Engineer: The target is a BrnT family toxin from Chloroflexota: MWIEDLIWDDYNTEHIAWHQVERREVEEAVWGDVWFKKGPGKKRYYAYSQTREGRYLFVVLDREYDNYFYVVTARDMDDNDKRLYRRGRRR

The starting antibody Fv, numbered sequentially along its heavy (H:) and light (L:) chains, is: VH: QVQLQQPGAELVKPGASVKLSCKASGYTDYFSKYNWVKQRPGQGLEWIGNILPYNGRTNYNERFKSKATLTVDTSSSTAYMQLSSLTSDDSAVYYCARLPGSYYPLSYWGQGTLVTVSA VL: EIVMTQAAPSVPVTPGESVSISCRSSKSFLSRYQRSYLYWFLQRPGQSPQLLIYRVSKRASGVPDRFSGSGSGTAFTLRISRVEAEDVGVYYCLQSVTPPRTFGAGTKLELK

Predicted structure:
Amino acid sequence: MWIEDLIWDDYNTEHIAWHQVERREVEEAVWGDVWFKKGPGKKRYYAYSQTREGRYLFVVLDREYDNYFYVVTARDMDDNDKRLYRRGRRR
Amino acid sequence: QVQLQQPGAELVKPGASVKLSCKASGYTDYFSKYNWVKQRPGQGLEWIGNILPYNGRTNYNERFKSKATLTVDTSSSTAYMQLSSLTSDDSAVYYCARLPGSYYPLSYWGQGTLVTVSA
Amino acid sequence: EIVMTQAAPSVPVTPGESVSISCRSSKSFLSRYQRSYLYWFLQRPGQSPQLLIYRVSKRASGVPDRFSGSGSGTAFTLRISRVEAEDVGVYYCLQSVTPPRTFGAGTKLELK
């Protein structure tokens, strides 16, 4: 999957901060070794990855146009997320 | 502040290749792309492509995909563009730039390298 | 590929006048998050381009408030009020909505 850039604004930066996730951590996760899964609808995608320090992140992205993706939310993976991530990476 | 340092000029022969450098100094963000832009004498600006320092991923303008090859050496904070099979149409100033992102509107341009293709 | 058209290749101006420079895209820029990645640059004679306006209407750091940007969809405008001699140069619009990133051909601002 091709991503040209992530879209950030004050709203989504503040929103992920409620999950104690920084913009830098989402950038590390998305531009690193990431596994993507198509979400519901035409534009929703899920990104499963780790930060440089090993933090397991689940990131929700919406495609805005072409390959620009809005960061809808980001949080730590729960156990089910980690299971999906590990299986997806093996394939 | 970021500064981008480029050599001032390169004189090359038709059919040869040249590798242009762009050295970043000051604070650098590995998630900000190096963009390359062509400007022929007295003409406008043309985007060639970019490279993401974090993972080396490139995106090319299709017009330049067979002409330009972008690389980056993160240990020296230097981006490179190789131009191949040079013709007189390749004579231009080539800029490296950090163009604005979606949130932080920072833009830094090198001084440009004048490439002259002459027999 | 999105074509960016700046219909006027040059605009003569007297210092103190106001001027508008137009940029039109071949494709509409619509975002449900109200973002359009349209930028304006100034290239003064012998210099590298410098950023004036980002995301249609927001001034870059250090840019005087006599520069303003507006527009939506396919039509965008850079306005310069009370033009000064230092404003001479070529003005380019840039879209970063869809690769390849594309510049307009430029509009040269000249003193009469």

Analyst: Every structure and binding effect here is a model's prediction, not a laboratory measurement.

Engineer: Would isoleucine in place of H:Tyr54, with phenylalanine in place of H:Thr58, make the binder better?

Analyst: Probably not; it looks far worse. In CDR-H2, the tyrosine rests against target Trp31, while the threonine only grazes target Trp2. The mutant has no reliable pose. Losing the aromatic pairing may matter, but neither substitution is isolated.

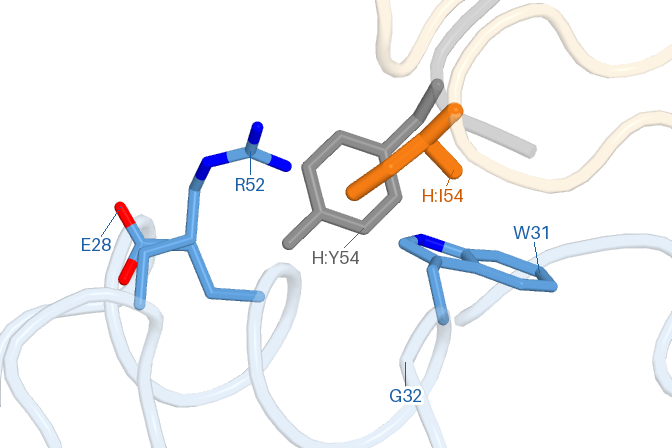
Isoleucine in place of H:Tyr54 near target Trp31, with the old side chain gray, the new one orange and target residues blue. These views use one predicted model apiece and draw its polar contacts as dashes; the discussion ignores those that don't recur across predictions.

Engineer: Tighter or looser binding with asparagine in place of L:Ser31?

Analyst: Neither, really, as predicted. This CDR-L1 position trades a hydrogen bond to target Glu64 for packing against Tyr65, so that bond seems dispensable. The starting design remains the current lead.

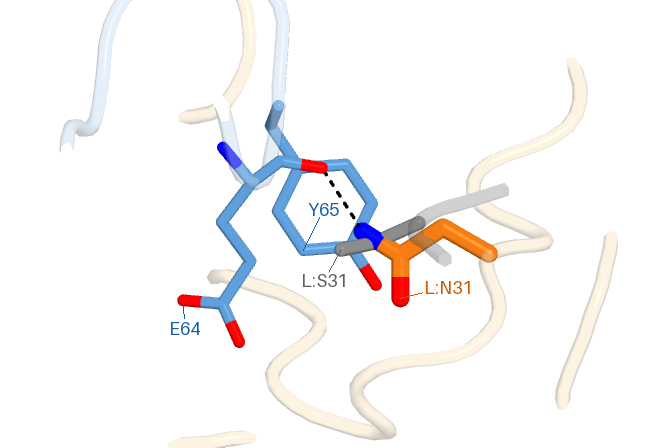
Asparagine in place of L:Ser31 beside target Glu64 and Tyr65, with the old binder overlaid on the new pose.

Engineer: Predict how tyrosine in place of H:Asn55 affects target engagement.

Analyst: Engagement is expected to be far weaker. The asparagine hydrogen-bonds to the backbone of target Trp31, and with tyrosine the complex cannot be placed confidently. A bulky ring probably cannot reproduce that close polar contact.

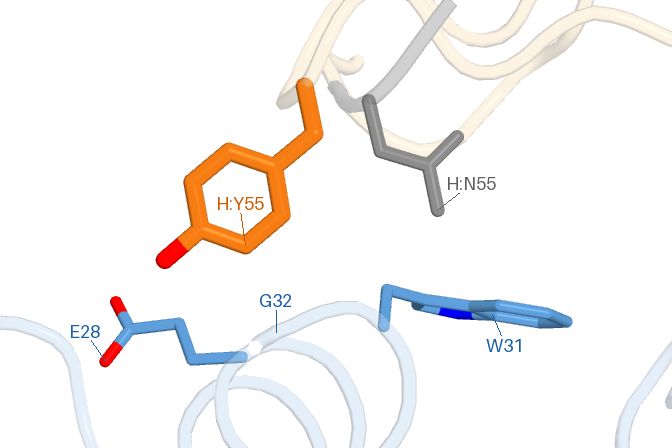
Tyrosine in place of H:Asn55 near target Glu28, Trp31 and Gly32.

Engineer: Would leucine in place of H:Tyr54, plus isoleucine in place of L:Leu30, improve things?

Analyst: Probably not; this mutant looks far worse and has no dependable pose. L:Leu30 hardly reaches target Tyr65, so I suspect the loss of the ring against target Trp31, though the paired substitutions leave that unproven.

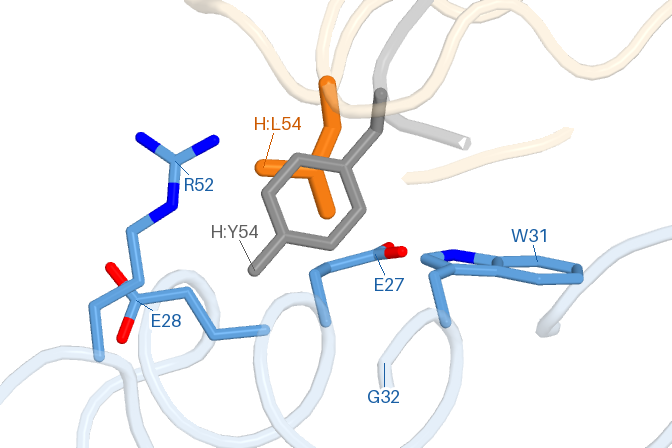
Leucine in place of H:Tyr54 near target Glu28 and Trp31.

Engineer: Tighter or looser with valine in place of H:Leu52?

Analyst: Far looser, by prediction. This CDR-H2 leucine also lies against target Trp31, and the mutant's placement is uncertain. Valine is hydrophobic too, but may be too short to reach the indole ring.

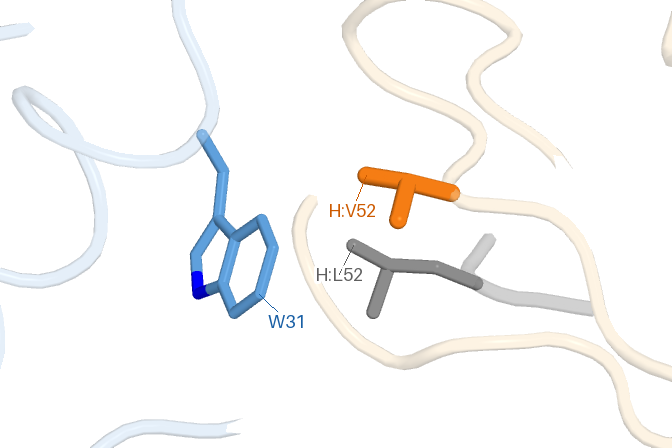
Valine in place of H:Leu52 beside target Trp31.

Engineer: What does arginine in place of L:Tyr37 do to engagement?

Analyst: It is predicted to strengthen it, making this mutant the current lead. The CDR-L1 tyrosine packs against target Ile7 and Tyr65; arginine instead forms a salt bridge with Asp5 and lies against Tyr68. Its long, positive side chain seems suited to an acid beside an aromatic ring. L:Tyr33 picks up the Ile7 and Tyr65 contacts, although polar links to target Asp62 and Glu64 are lost.

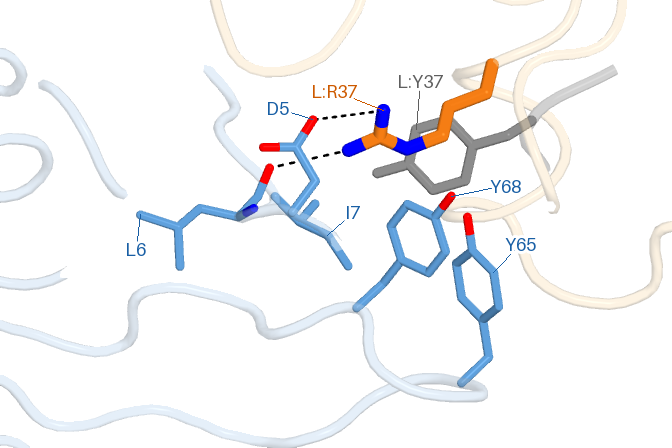
Arginine in place of L:Tyr37 among target Asp5, Ile7, Tyr65 and Tyr68.

Engineer: Would aspartate in place of H:Arg57 make a better binder?

Analyst: Probably not; it looks far worse. The CDR-H2 arginine lies along target Trp2 and hydrogen-bonds to the Ile3 backbone, whereas the mutant finds no convincing pose. Aspartate probably lacks the reach and the donor groups, and it brings negative charge near target Glu4.

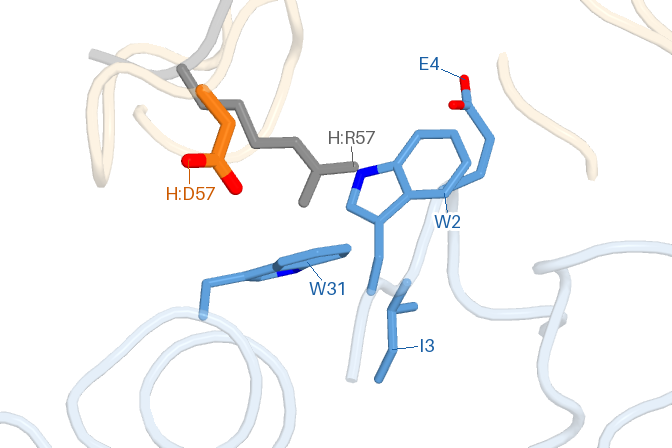
Aspartate in place of H:Arg57 near target Trp2, Ile3, Glu4 and Trp31.

Engineer: Tighter or looser after alanine in place of L:Gln34?

Analyst: Neither, in the prediction, so the current lead stays. Both residues touch target Tyr65 from CDR-L1, which suggests the glutamine's amide adds little.

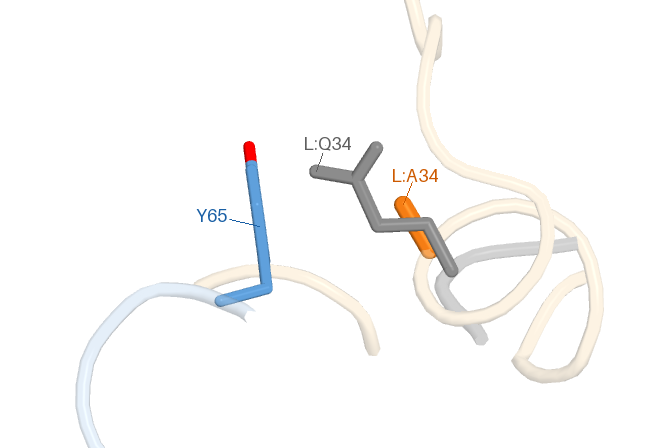
Alanine in place of L:Gln34 beside target Tyr65.

Engineer: Predict the effect of valine in place of H:Asn55 together with phenylalanine in place of H:Arg57.

Analyst: Far weaker engagement is expected, with no trustworthy pose. The original side chains hydrogen-bond to the target backbone at Trp31 and Ile3, which neither hydrophobic replacement can do. That fits the earlier mutants at both positions, but the blame cannot be divided.

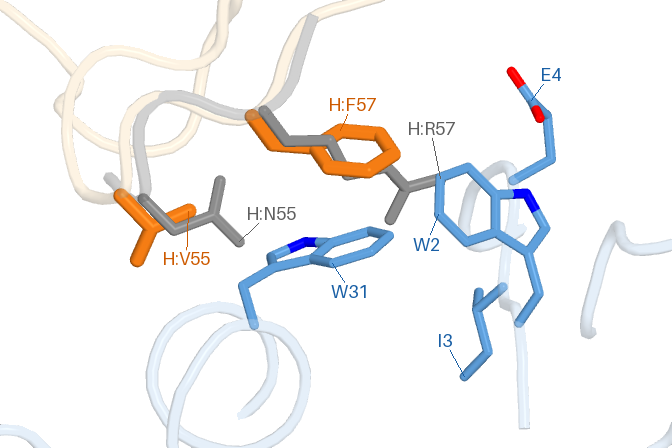
Valine in place of H:Asn55 and phenylalanine in place of H:Arg57 near target Trp2, Ile3 and Trp31, overlaid on the earlier design's pose.

Engineer: Would serine in place of H:Gly101, with alanine in place of L:Pro99, help?

Analyst: Probably, yes; it looks far better and becomes the current lead. The CDR-H3 glycine has no steady contact, and serine only brushes target Asp5. In CDR-L3, alanine gives up the proline's contact with target Glu4. These contacts don't explain the gain, but H:Ser102 regains hydrogen bonds to the target backbone at Leu6 and Trp8, and L:Thr98 settles against Asp66. The loops may sit better, though neither substitution can be credited alone.

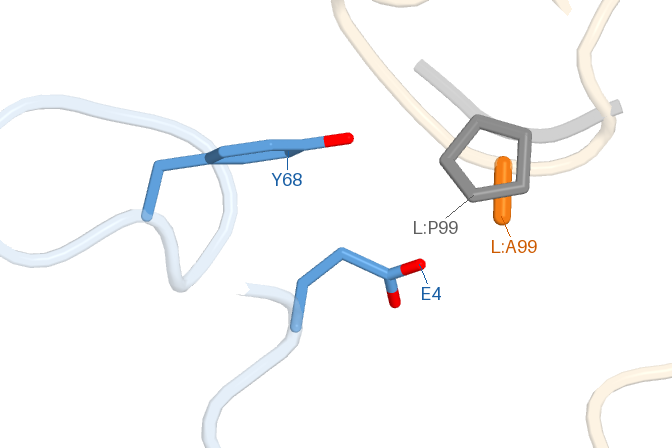
Alanine in place of L:Pro99 near target Glu4 and Tyr68.

Engineer: Tighter or looser with aspartate in place of H:Ser102 and glutamate in place of H:Tyr103?

Analyst: Predicted to be far looser. The serine's bonds to the target backbone vanish, and aspartate merely skims Ile7. The tyrosine nestles among target Trp8, Arg23 and Glu27; glutamate keeps only Arg23, now with a salt bridge. That charge pair apparently cannot repay the combined losses.

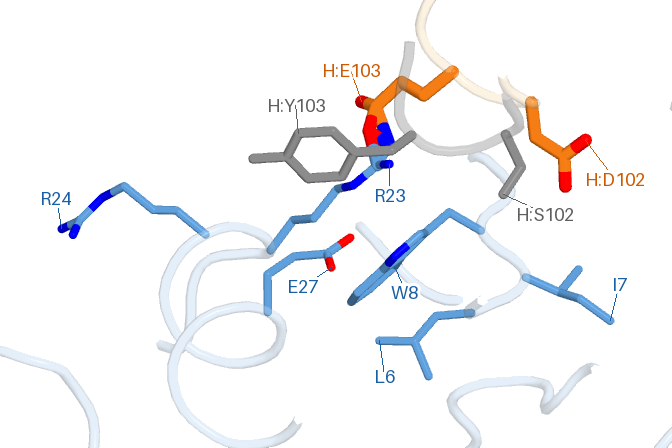
Aspartate in place of H:Ser102 and glutamate in place of H:Tyr103 near target Leu6, Trp8, Arg23 and Glu27.

Engineer: How does serine in place of L:Thr98 affect engagement?

Analyst: Probably no change, and it is not carried forward. Either residue rests against target Asp66, so the threonine's methyl seems unnecessary.

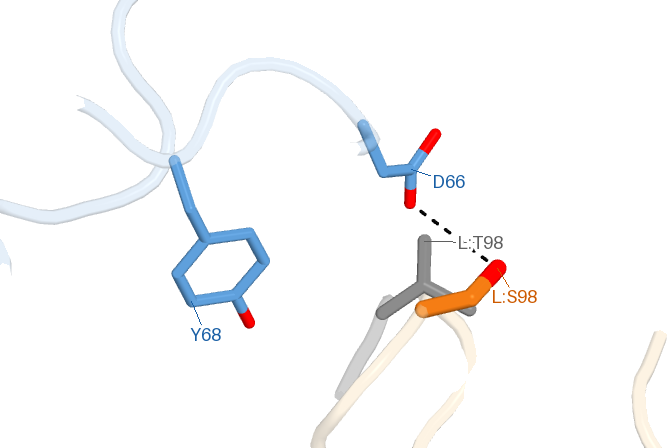
Serine in place of L:Thr98 near target Asp66 and Tyr68.

Engineer: Would glutamine in place of H:Tyr54 be an improvement?

Analyst: Probably not; it looks far worse. Tyrosine covers target Glu28 and Trp31. Glutamine still touches Trp31 and hydrogen-bonds to its backbone, but leaves Glu28, while H:Asn55 loses its own bond to that backbone. Together with the isoleucine and leucine mutants, this single substitution suggests that the broad ring matters.

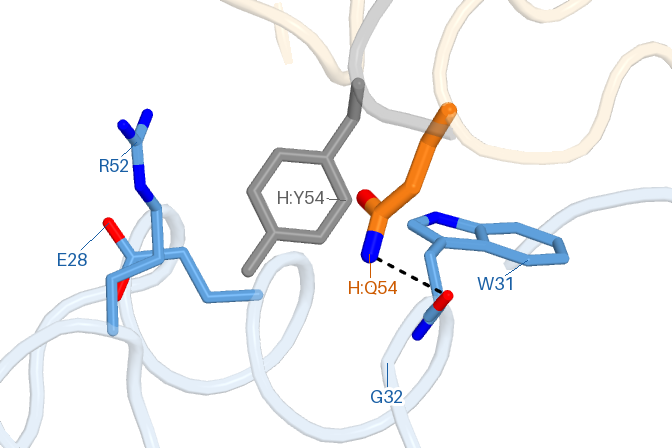
Glutamine in place of H:Tyr54 beside target Glu28 and Trp31.

Engineer: Tighter or looser with arginine in place of L:Tyr33?

Analyst: Looser, as modelled. The tyrosine packs against target Ile7, Glu64 and Tyr70. Arginine adds a salt bridge to Glu64 but loses Ile7, and neighbouring L:Arg32 loses its salt bridge to target Asp9. This partly hydrophobic patch seems to prefer the ring.

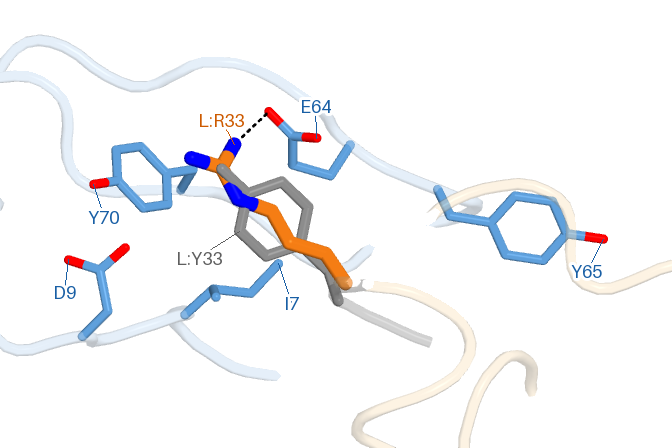
Arginine in place of L:Tyr33 among target Ile7, Glu64 and Tyr70.

Engineer: Predict the consequence of leucine in place of H:Phe31.

Analyst: Probably stronger engagement, so this mutant becomes the current lead. From CDR-H1, leucine keeps the phenylalanine's packing against target Arg24, Glu27 and Glu28 but lets go of Trp31. H:Tyr30 gains a hydrogen bond to Glu28, so the smaller residue may seat the loop better on this helix. Other contacts come and go, leaving the cause uncertain.

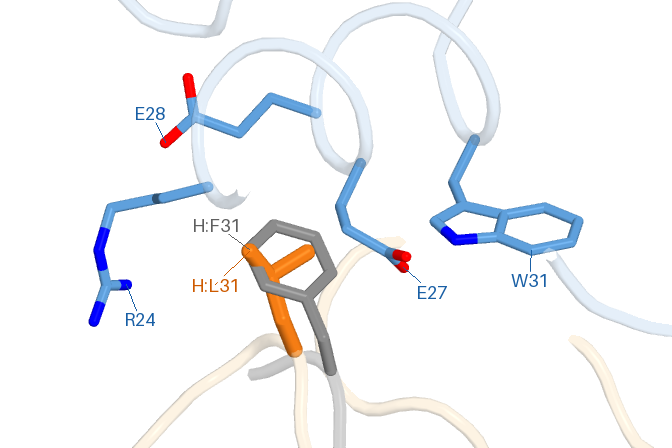
Leucine in place of H:Phe31 near target Arg24, Glu27, Glu28 and Trp31.

Engineer: Would isoleucine in place of L:Arg35 make the binder better?

Analyst: Probably not; it looks worse. In the current lead, this CDR-L1 arginine has no steady contact. Isoleucine reaches target Ile7 and bonds through its backbone to Tyr65, but L:Tyr33 loses Ile7, and both H:Leu31 and H:Ser102 lose packing. The new contacts may come at the cost of better ones.

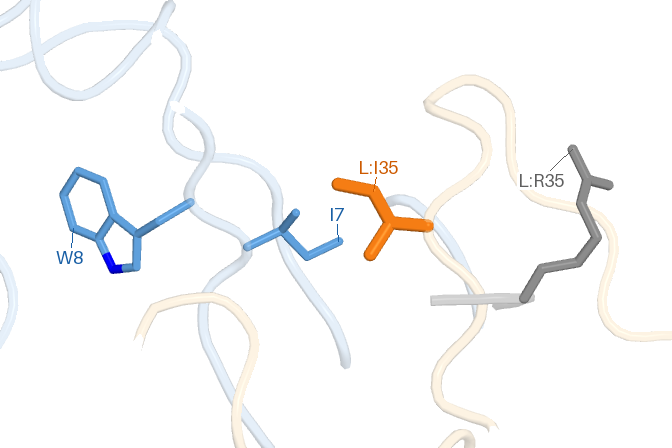
Isoleucine in place of L:Arg35 near target Ile7 and Trp8, with the old binder overlaid on the new pose.

Engineer: Which design is best overall?

Analyst: The one carrying H:Leu31, H:Ser101, L:Arg37 and L:Ala99, which is predicted to be far better than the start and has a confidently modelled interface: VH: QVQLQQPGAELVKPGASVKLSCKASGYTDYLSKYNWVKQRPGQGLEWIGNILPYNGRTNYNERFKSKATLTVDTSSSTAYMQLSSLTSDDSAVYYCARLPSSYYPLSYWGQGTLVTVSA VL: EIVMTQAAPSVPVTPGESVSISCRSSKSFLSRYQRSRLYWFLQRPGQSPQLLIYRVSKRASGVPDRFSGSGSGTAFTLRISRVEAEDVGVYYCLQSVTAPRTFGAGTKLELK

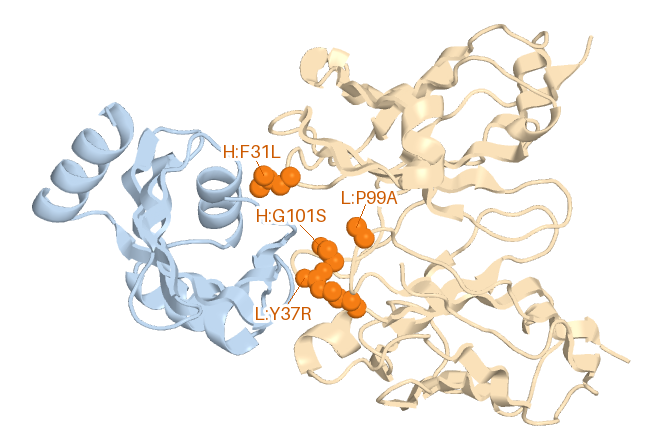
The whole final complex, with the target pale blue, the binder pale orange and side chains that differ from the start as orange spheres.

Engineer: What does this target want from a binder?

Analyst: Around target Trp31 and Trp2, the predictions favor a full-length leucine at H:52, a tyrosine ring at H:54, and the backbone-bonding side chains of H:Asn55 and H:Arg57. Along the target's Arg24 to Glu28 helix, they prefer leucine to phenylalanine at H:31. In CDR-H3, they favor a small hydroxyl at H:102 for the target's Leu6 and Trp8 backbone and an aromatic at H:103, supported by H:Ser101 and L:Ala99 as a pair.

On the light chain, they favor arginine at L:37 for target Asp5 and Tyr68, and tyrosine at L:33 for Ile7 and Tyr70. L:31, L:34 and L:98 tolerate the modest changes tried. The predictions argue against disturbing the CDR-H2 contacts, putting acids at both H:102 and H:103, or trading established packing for a salt bridge or a new hydrophobic contact.